# Nanobody mutations against coenzyme PQQ synthesis protein D (PqqD)

Target, PqqD from Intrasporangiaceae: MKVQRWEATDELLRDGEAAILIRGNVVRLTELSTVIYLLTDRAIDVRDLADQLESRFGVPTDDSTLRKTNDAVAELIRYGILRRA

Starting nanobody, numbered sequentially along the chain: QVQLVESGGGLVQAGGSLRLSCAASGRTFSIYAMGWFRQAPGKEREIVGAINWDSGRTYYADSVRGRVTISRDYAQNTVYLQMNSLKPEDTAVYYCAAHTSAVNFPPLSEGSYNYWGQGTQVTVSS

Predicted structure:
């Protein structure tokens, strides 16, 4: 599955955490979700996204990073931050 | 979905140190941050500090800055609160909490945390 961010009305990045203004709502992102947001300027496959997250935050002892990435992407789609591409 | 168990509380003399632990179980891959809170008798529960689970970045309330350290053991899904130079006013029930959402409120806000432990009593005698 490929995902891409919507274009926000405004963005504020502070200490590795973004606040996104989109469709009149402010959504605060976790540090991990901020990196997801930054990496989804262009459409990216969720497996490749998970690989890049493992490189930036370290490698867990199992496939937990892919599961966490899938959960984060699904939540960010529900908040209108990402879309299926 | 996530269970949190605190341990390490007890009675300690003023000026002493104490280390609290919080072990997480269940869907631990969904944890984005862990926080420590405390509630003294007759007071509202207050933030002590927090740690970002993936990066290890820490955040502290101004009232405890310089006296406490939060750390984590990523492999054992455990977060720690090291408290030094303890004072009688640090007497409280200490709670561990987890943030399991990809979106965040400020890390020092109680409302950012959706799973809570049962608490461990810390008593500092004068």
């Amino acid at each position: 599955m490929k995902v891409q961010r919507w274009e926000a009305t405004d963005e504020l990045l502070r200490d590795g955490e973004a606040a996104i203004l989109i469709r009149g709502n402010v959504v605060r992102l976790t540090e991990l979700s901020t990196v997801i947001y930054l990496l989804t300027d262009r459409a990216i496959d969720v497996r490749d996204l998970a690989d890049q997250l493992e490189s930036r935050f370290g490698v867990p002892t199992d496939d937990s990073t892919l599961r966490k990435t899938n959960d984060a992407v699904a939540e960010l789609i529900r908040y209108g931050i990402l879309r299926r591409a | 979905q996530v269970q949190l168990v605190e341990s390490g509380g007890g009675l300690v003399q003023a000026g002493g140190s104490l280390r609290l632990s919080c072990a997480a179980s269940g869907r631990t891959f969904s944890i984005y941050a862990m926080g420590w809170f405390r509630q003294a008798p007759g007071k509202e529960r207050e933030i002590v500090g927090a740690i970002n689970w993936d990066s290890g970045r820490t955040y502290y309330a101004d009232s405890v800055r310089g006296r406490v350290t939060i750390s984590r053991d990523y492999a054992q899904n455990t977060v720690y609160l090291q408290m030094n130079s303890l004072k009688p006013e640090d007497t409280a029930v200490y709670y561990c909490a987890a943030h399991t959402s990809a979106v965040n409120f400020p890390p020092l806000s109680e409302g950012s945390y959706n799973y809570w432990g049962q608490g461990t009593q810390v008593t500092v005698s004068s």

Every structure and binding effect described here comes from computed models of the complex, not from measurement.

## Step 1: N104I

In the nanobody's CDR3, Asn104 forms a backbone-to-backbone hydrogen bond with target Arg28 and rests against Thr30. What happens if it becomes isoleucine?

Predicted affinity falls sharply, and the starting design remains the current lead. The variant has no reliable pose, so its contacts are unknown. A branched, nonpolar side chain may be a poor match for this polar spot.

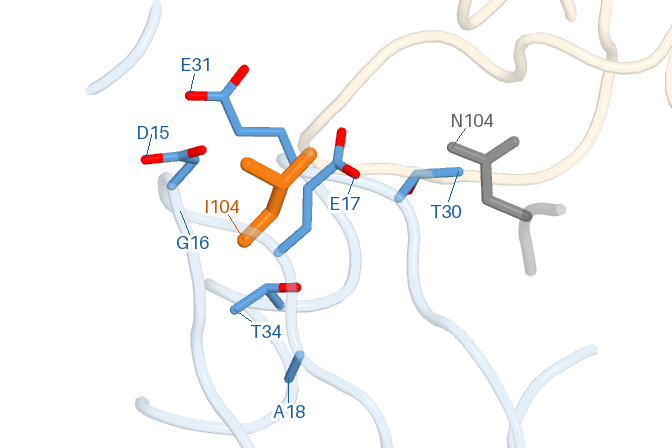
N104I laid onto the earlier pose near target Glu17, Thr30 and Glu31, with the old side chain gray, the new one orange and target residues blue. Each close-up shows one of several predicted models, with close polar atoms joined by dashes; the description keeps to bonds found in a majority of the models.

## Step 2: Y32W

Tyr32 of CDR1 lies against target Thr30, Leu32 and Lys68. How does tryptophan fare there?

The design ranks lower and is dropped. Trp32 keeps those neighbors and reaches Ala72, while framework Tyr74 picks up target Val59. However, the nanobody's Phe29, Asn52 and Ala102 lose packing against target Ser64, Glu31 and Glu75, respectively. The larger ring may nudge the surrounding loops out of place.

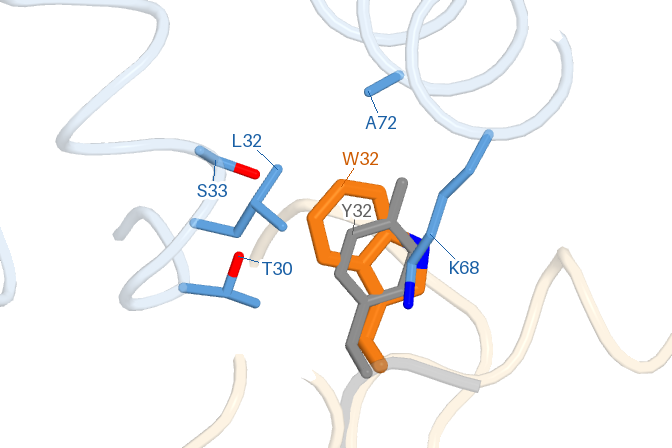
Y32W beside target Thr30, Leu32, Lys68 and Ala72.

## Step 3: P107A

Pro107 in CDR3 has no lasting contact with the target. Does changing it to alanine matter?

Predicted affinity rises, and this variant becomes the current lead. Ala107 also stays clear of the target, so contacts do not explain the gain. Removing proline's constraint on the backbone might let the loop settle more comfortably.

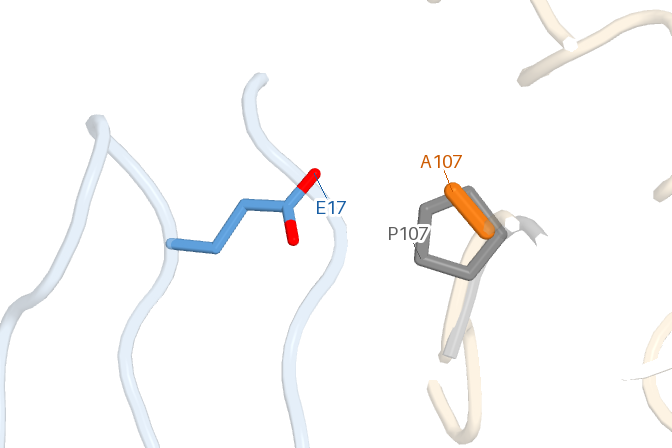
P107A with target Glu17.

## Step 4: N52D

Asn52 of CDR2 packs against target Glu31 and hydrogen-bonds to it. What follows from substituting aspartate?

The variant ranks higher and takes over as the current lead. Asp52 still touches Glu31, but the hydrogen bond is gone and its negative charge sits near target Glu17 and Glu31. The nanobody's Ser55 also loses its packing on target Phe57. These changes would normally be unfavorable and leave the improvement unexplained.

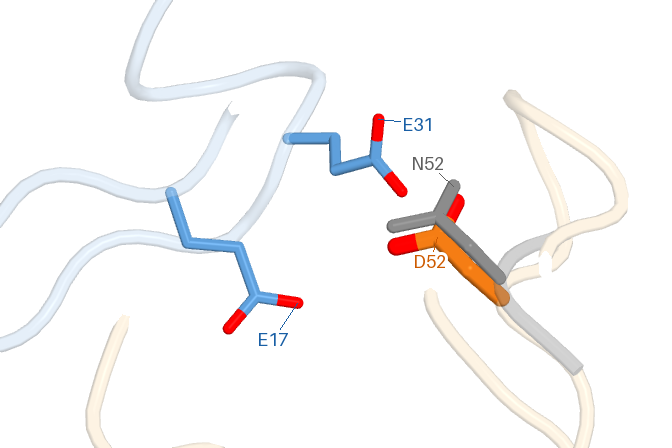
N52D near target Glu17 and Glu31.

## Step 5: Y32Q/R57E/A102S

Tyr32 now leans on target Thr30 and Lys68. Arg57 of CDR2 forms a salt bridge with target Glu31, packs against Asp15 and hydrogen-bonds to its backbone. Ala102 of CDR3 sits against target Ala72 and uses its backbone to hydrogen-bond with Thr30, Ser33 and Glu75. What do glutamine, glutamate and serine do in their respective places?

Predicted affinity falls steeply, so the current lead stands. No dependable pose emerges. Glu57 could be repelled by the acidic patch that arginine complemented, but the three mutations cannot be judged separately.

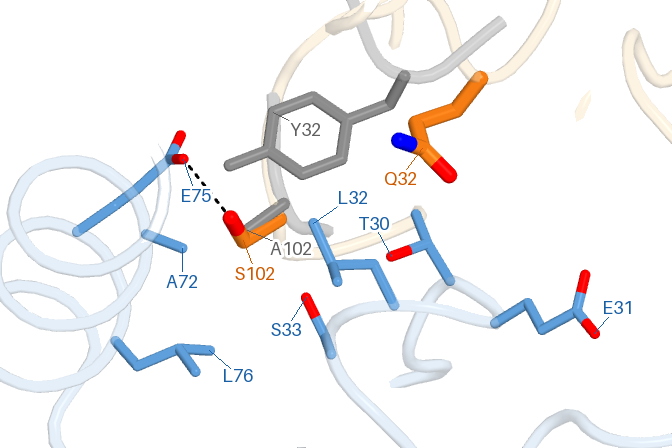
A102S and Y32Q among target Thr30, Leu32, Ser33, Ala72 and Glu75.

## Step 6: N104I

In the current lead, the nanobody's Asn104 pairs with the backbone of target Arg28 and also hydrogen-bonds to Tyr79. How does isoleucine perform in this setting?

It ranks far lower and is discarded. Ile104 preserves the backbone pairing but loses the bond to Tyr79. Its side chain can neither donate nor accept a hydrogen bond, which probably contributes to the drop.

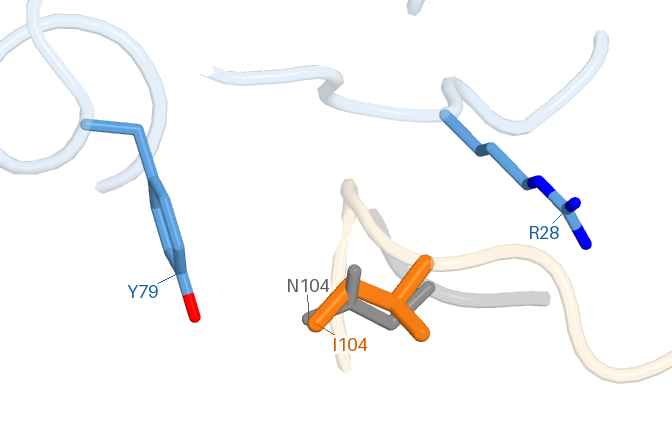
N104I with target Arg28 and Tyr79.

## Step 7: S30W/A102G/F105Y

Ser30 of CDR1 makes no consistent target contact. In CDR3, Ala102 holds its backbone bonds to target Thr30, Ser33 and Glu75 and touches Ala72, while Phe105 grazes Glu17 and Thr30. What results from introducing tryptophan, glycine and tyrosine, respectively?

There is a large fall in predicted affinity, and the current lead is retained. The model cannot place this variant with confidence. Glycine removes alanine's methyl group and could loosen the loop, though either new aromatic residue might also be responsible.

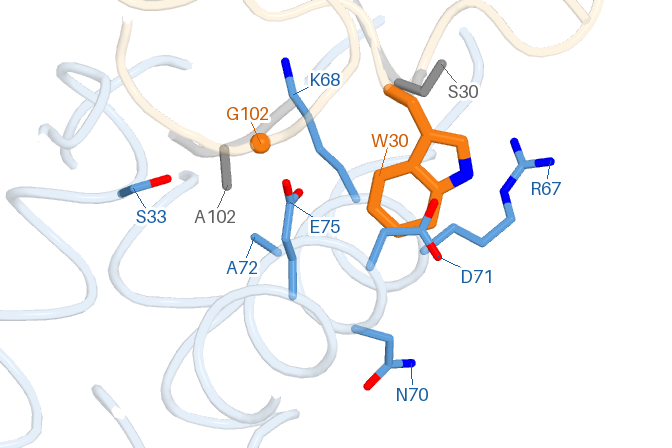
A102G and S30W laid onto the earlier pose near target Ser33, Arg67, Lys68, Ala72 and Glu75.

## Step 8: Y32I/A102S/N104E

The nanobody's Tyr32 contacts target Thr30 and Lys68, Ala102 bonds to Thr30, Ser33 and Glu75 beside Ala72, and Asn104 bonds to Arg28 and Tyr79. Where does the design rank with isoleucine, serine and glutamate at these positions?

It ranks much lower and is set aside, with no trustworthy pose to inspect. Losing a ring, enlarging a closely packed residue and adding a charge could each do harm. A102S also appeared in step 5, but shared failure does not establish it as the cause.

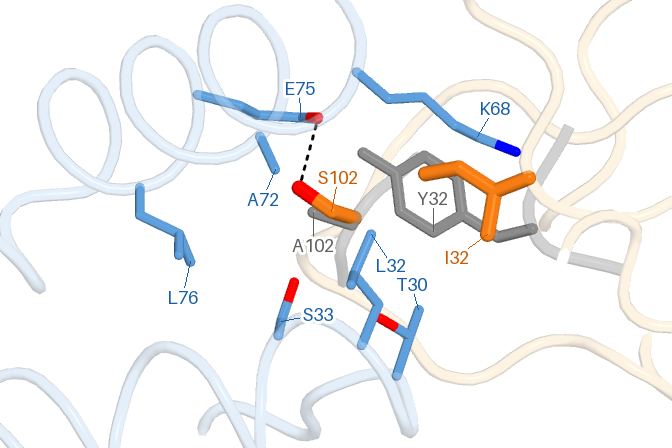
A102S and Y32I near target Thr30, Ser33, Lys68, Ala72 and Glu75.

## Step 9: Y32W/Y59A/S101T

Alongside Tyr32's packing on target Thr30 and Lys68, Tyr59 of CDR2 hydrogen-bonds to target Glu17, and Ser101 of CDR3 to target Glu75. What is the combined effect of tryptophan, alanine and threonine?

Predicted affinity falls a long way, leaving the current lead in place. The pose is too uncertain to reveal new contacts. Y32W was unfavorable alone and alanine cannot reproduce tyrosine's hydrogen bond, but each mutation's share is unknown.

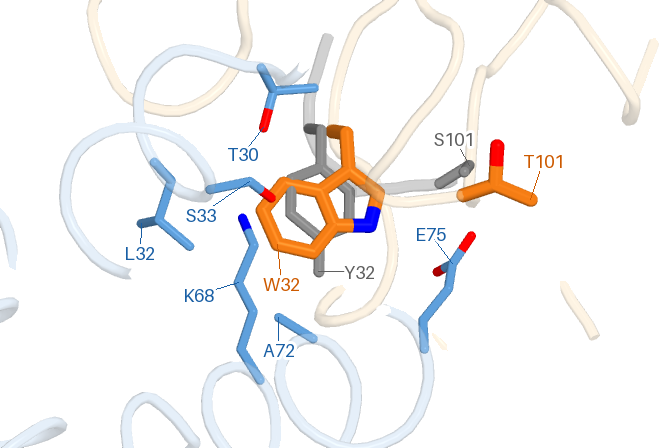
Y32W and S101T with target Thr30, Lys68, Ala72 and Glu75.

## Step 10: F29Y/P106N/L108G

Phe29 of CDR1 lies along a target helix at Ser64, Arg67 and Lys68. In CDR3, Pro106 brushes target Arg28 and Leu108 has no stable contact. What happens when they become tyrosine, asparagine and glycine?

The combination ranks higher, and all three mutations enter the current lead. Tyr29 keeps Arg67 and Lys68 but not Ser64, while Asn106 and Gly108 engage the target no more than their predecessors. Nanobody Asn104 gains a hydrogen bond to the backbone of target Arg28, and Tyr59 loses its bond to Glu17. A more flexible CDR3 may fit better, although no single mutation can take the credit.

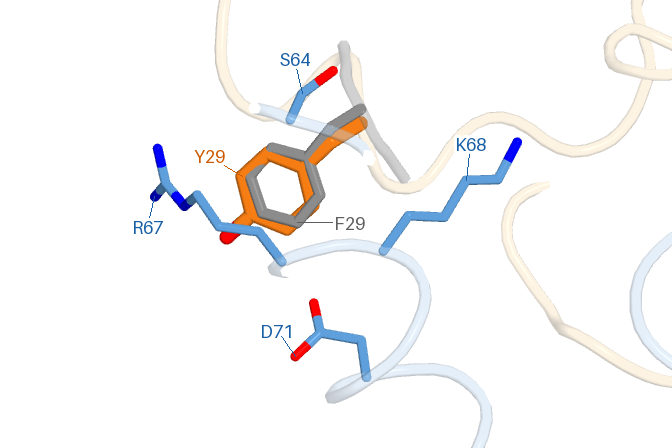
F29Y beside target Ser64, Arg67, Lys68 and Asp71.

## Step 11: H99Y

His99 in CDR3 makes only glancing contact with target Thr30. How does tyrosine compare?

Predicted affinity falls, and histidine stays. Tyr99 finds no steady partner on the target. Nanobody Tyr59 regains its bond to target Glu17, while Ala102 loses packing against Glu75. The contacts give no clear explanation, though the larger ring may disturb the loop's base.

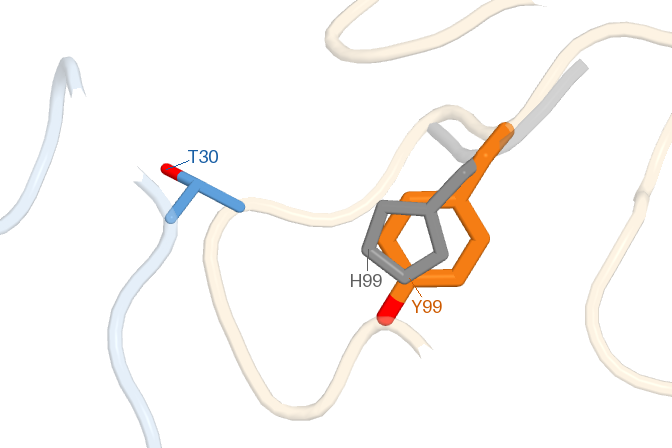
H99Y with target Thr30.

## Step 12: V103T

Val103 of CDR3 nestles against target Val27 and Tyr79. What changes with threonine, similar in shape but carrying a hydroxyl?

The ranking holds about level, so the current lead keeps valine. Thr103 retains both contacts and also touches and hydrogen-bonds to target Glu75. Nanobody Asn104 gains a bond to Tyr79, while Ala102 stops packing on Glu75. The new bonds may merely offset the cost of moving a polar group out of water.

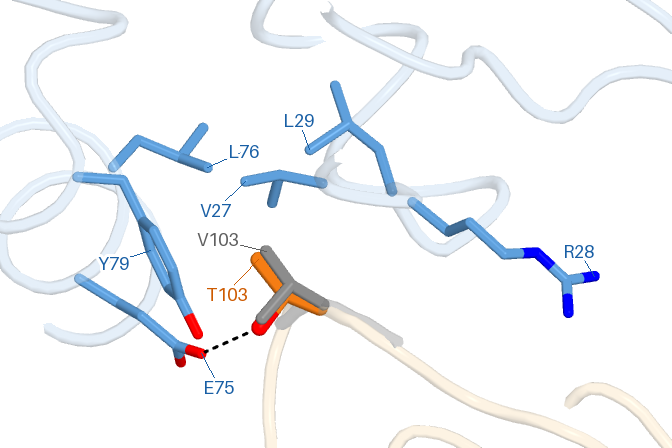
V103T among target Val27, Glu75 and Tyr79.

## Step 13: N104I

The nanobody's Asn104 now engages the backbone of target Arg28 through both its main chain and its side chain. What does isoleucine do here?

The variant ranks lower and is not carried forward. Ile104 keeps the main-chain bond and packs against target Leu29, but the side-chain bond disappears. Isoleucine has lost ground in three backgrounds, suggesting that asparagine's polar amide suits this strand edge better than added hydrophobic contact does.

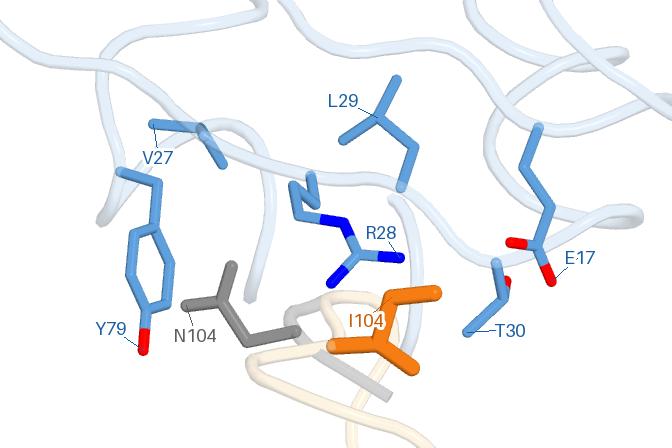
N104I beside target Val27, Arg28, Leu29 and Thr30.

## Step 14: Y32F

Tyr32 of CDR1 still rests on target Thr30 and Lys68. What is the effect of removing its hydroxyl to make phenylalanine?

Predicted affinity is essentially unchanged, and tyrosine is kept. Phe32 holds both contacts and adds target Ala72, while nanobody Ala102 loses packing on Glu75. Taken with step 2, this suggests that the hydroxyl is dispensable and that a single ring fits better than tryptophan's two.

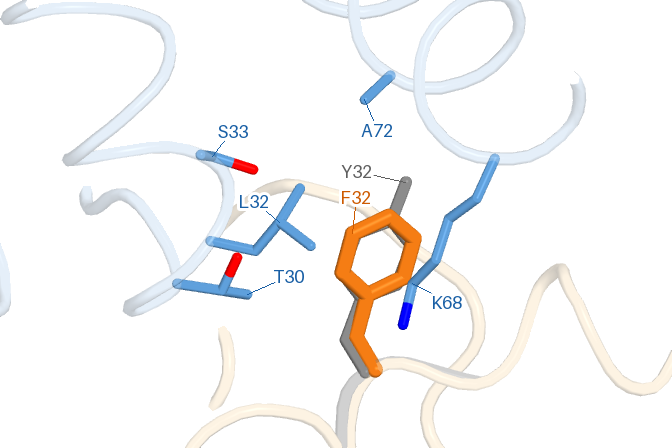
Y32F near target Thr30, Leu32, Lys68 and Ala72.

## Step 15: Y59P

In the current lead, Tyr59 of CDR2 only skims target Glu17 and Glu31. What comes of replacing it with proline?

The two designs rank about equally, so the current lead stays. Pro59 has no persistent target contact. With its hydrogen bond to Glu17 already gone, tyrosine was probably contributing little.

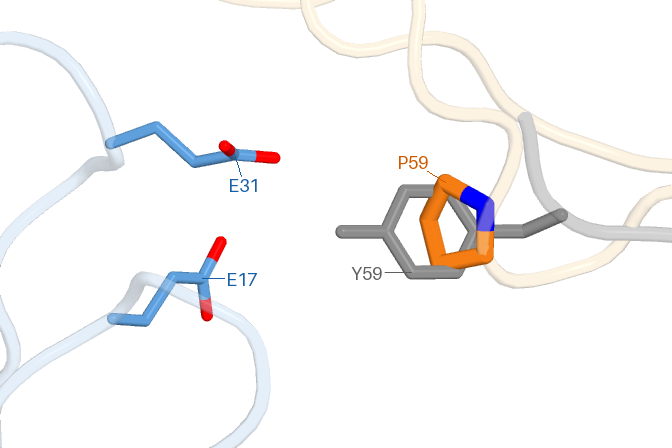
Y59P with target Glu17 and Glu31.

## Step 16: R57L

Arg57 of CDR2 lies against target Asp15 and hydrogen-bonds to its backbone. How does leucine fare?

Predicted affinity falls, and arginine is retained. Leu57 loses Asp15 and only grazes target Glu31. The nanobody's Ser55 loses its hydrogen bond to Glu31, Asp52 no longer holds its charge close to that residue, and Tyr29 comes away from target Lys68. Arginine's reach, hydrogen bonding and positive charge probably help seat CDR2 on this acidic surface.

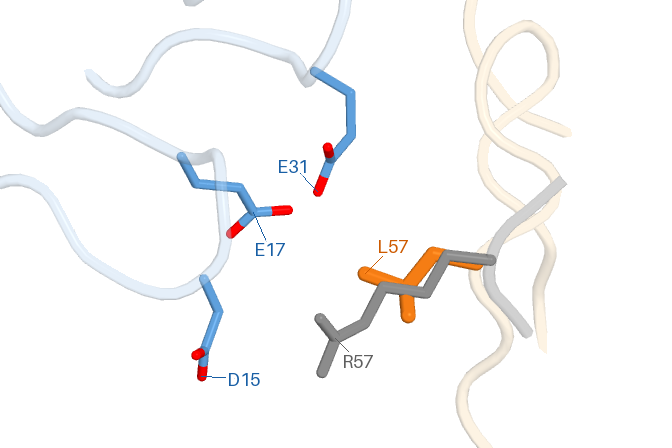
R57L near target Asp15, Glu17 and Glu31.

## The resulting design and what PqqD favors

The best design is the lead from step 10, carrying F29Y/N52D/P106N/P107A/L108G. It ranks far higher than the start, and its interface is predicted with confidence.

Final nanobody: QVQLVESGGGLVQAGGSLRLSCAASGRTYSIYAMGWFRQAPGKEREIVGAIDWDSGRTYYADSVRGRVTISRDYAQNTVYLQMNSLKPEDTAVYYCAAHTSAVNFNAGSEGSYNYWGQGTQVTVSS

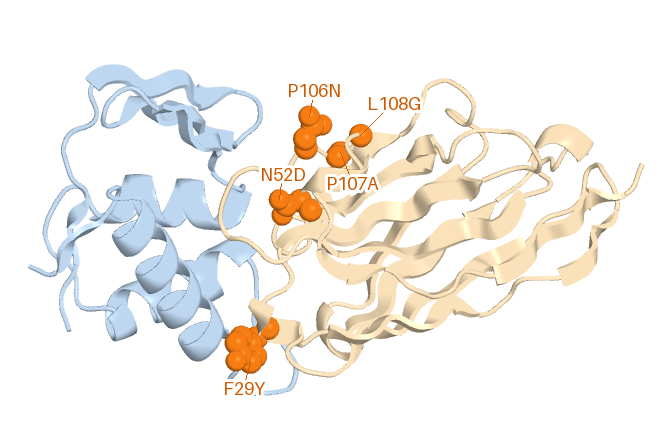
The final complex, with the target pale blue, the nanobody pale orange and side chains that differ from the start shown as orange spheres.

The predictions favor a CDR3 that lays its backbone along target Arg28 to Thr30, with hydrogen bonds from Ala102, Asn104 and Phe105. Beside these, Ser101 bonds to target Glu75. Position 103 accepts a small branched residue, valine or threonine, against target Val27 and Tyr79, and position 104 prefers asparagine to isoleucine. Alanine is the cautious choice at 102, although its replacements were tried only in combinations. Further along the loop, alanine is favored over proline at 107, while Asn106 and Gly108 are supported only together with Tyr29.

In CDR1, the modelled interface uses single aromatic rings at 29 and 32 against target Arg67, Lys68 and Thr30, plus a salt bridge from Arg27 to target Asp71. In CDR2, the predictions favor arginine at 57 by target Asp15 and, for unclear reasons, aspartate at 52, while position 59 appears tolerant. Ser55 bonds to target Glu31, Asp54 pairs with target Lys68, and framework Tyr74 covers target Gly58 to Pro60, though none of these three was mutated.

The predictions argue against tryptophan at nanobody position 32, leucine at 57, tyrosine at 99 and isoleucine at 104. They also counsel caution with multiple mutations that include position 32 or 102, since every such combination ranks far lower.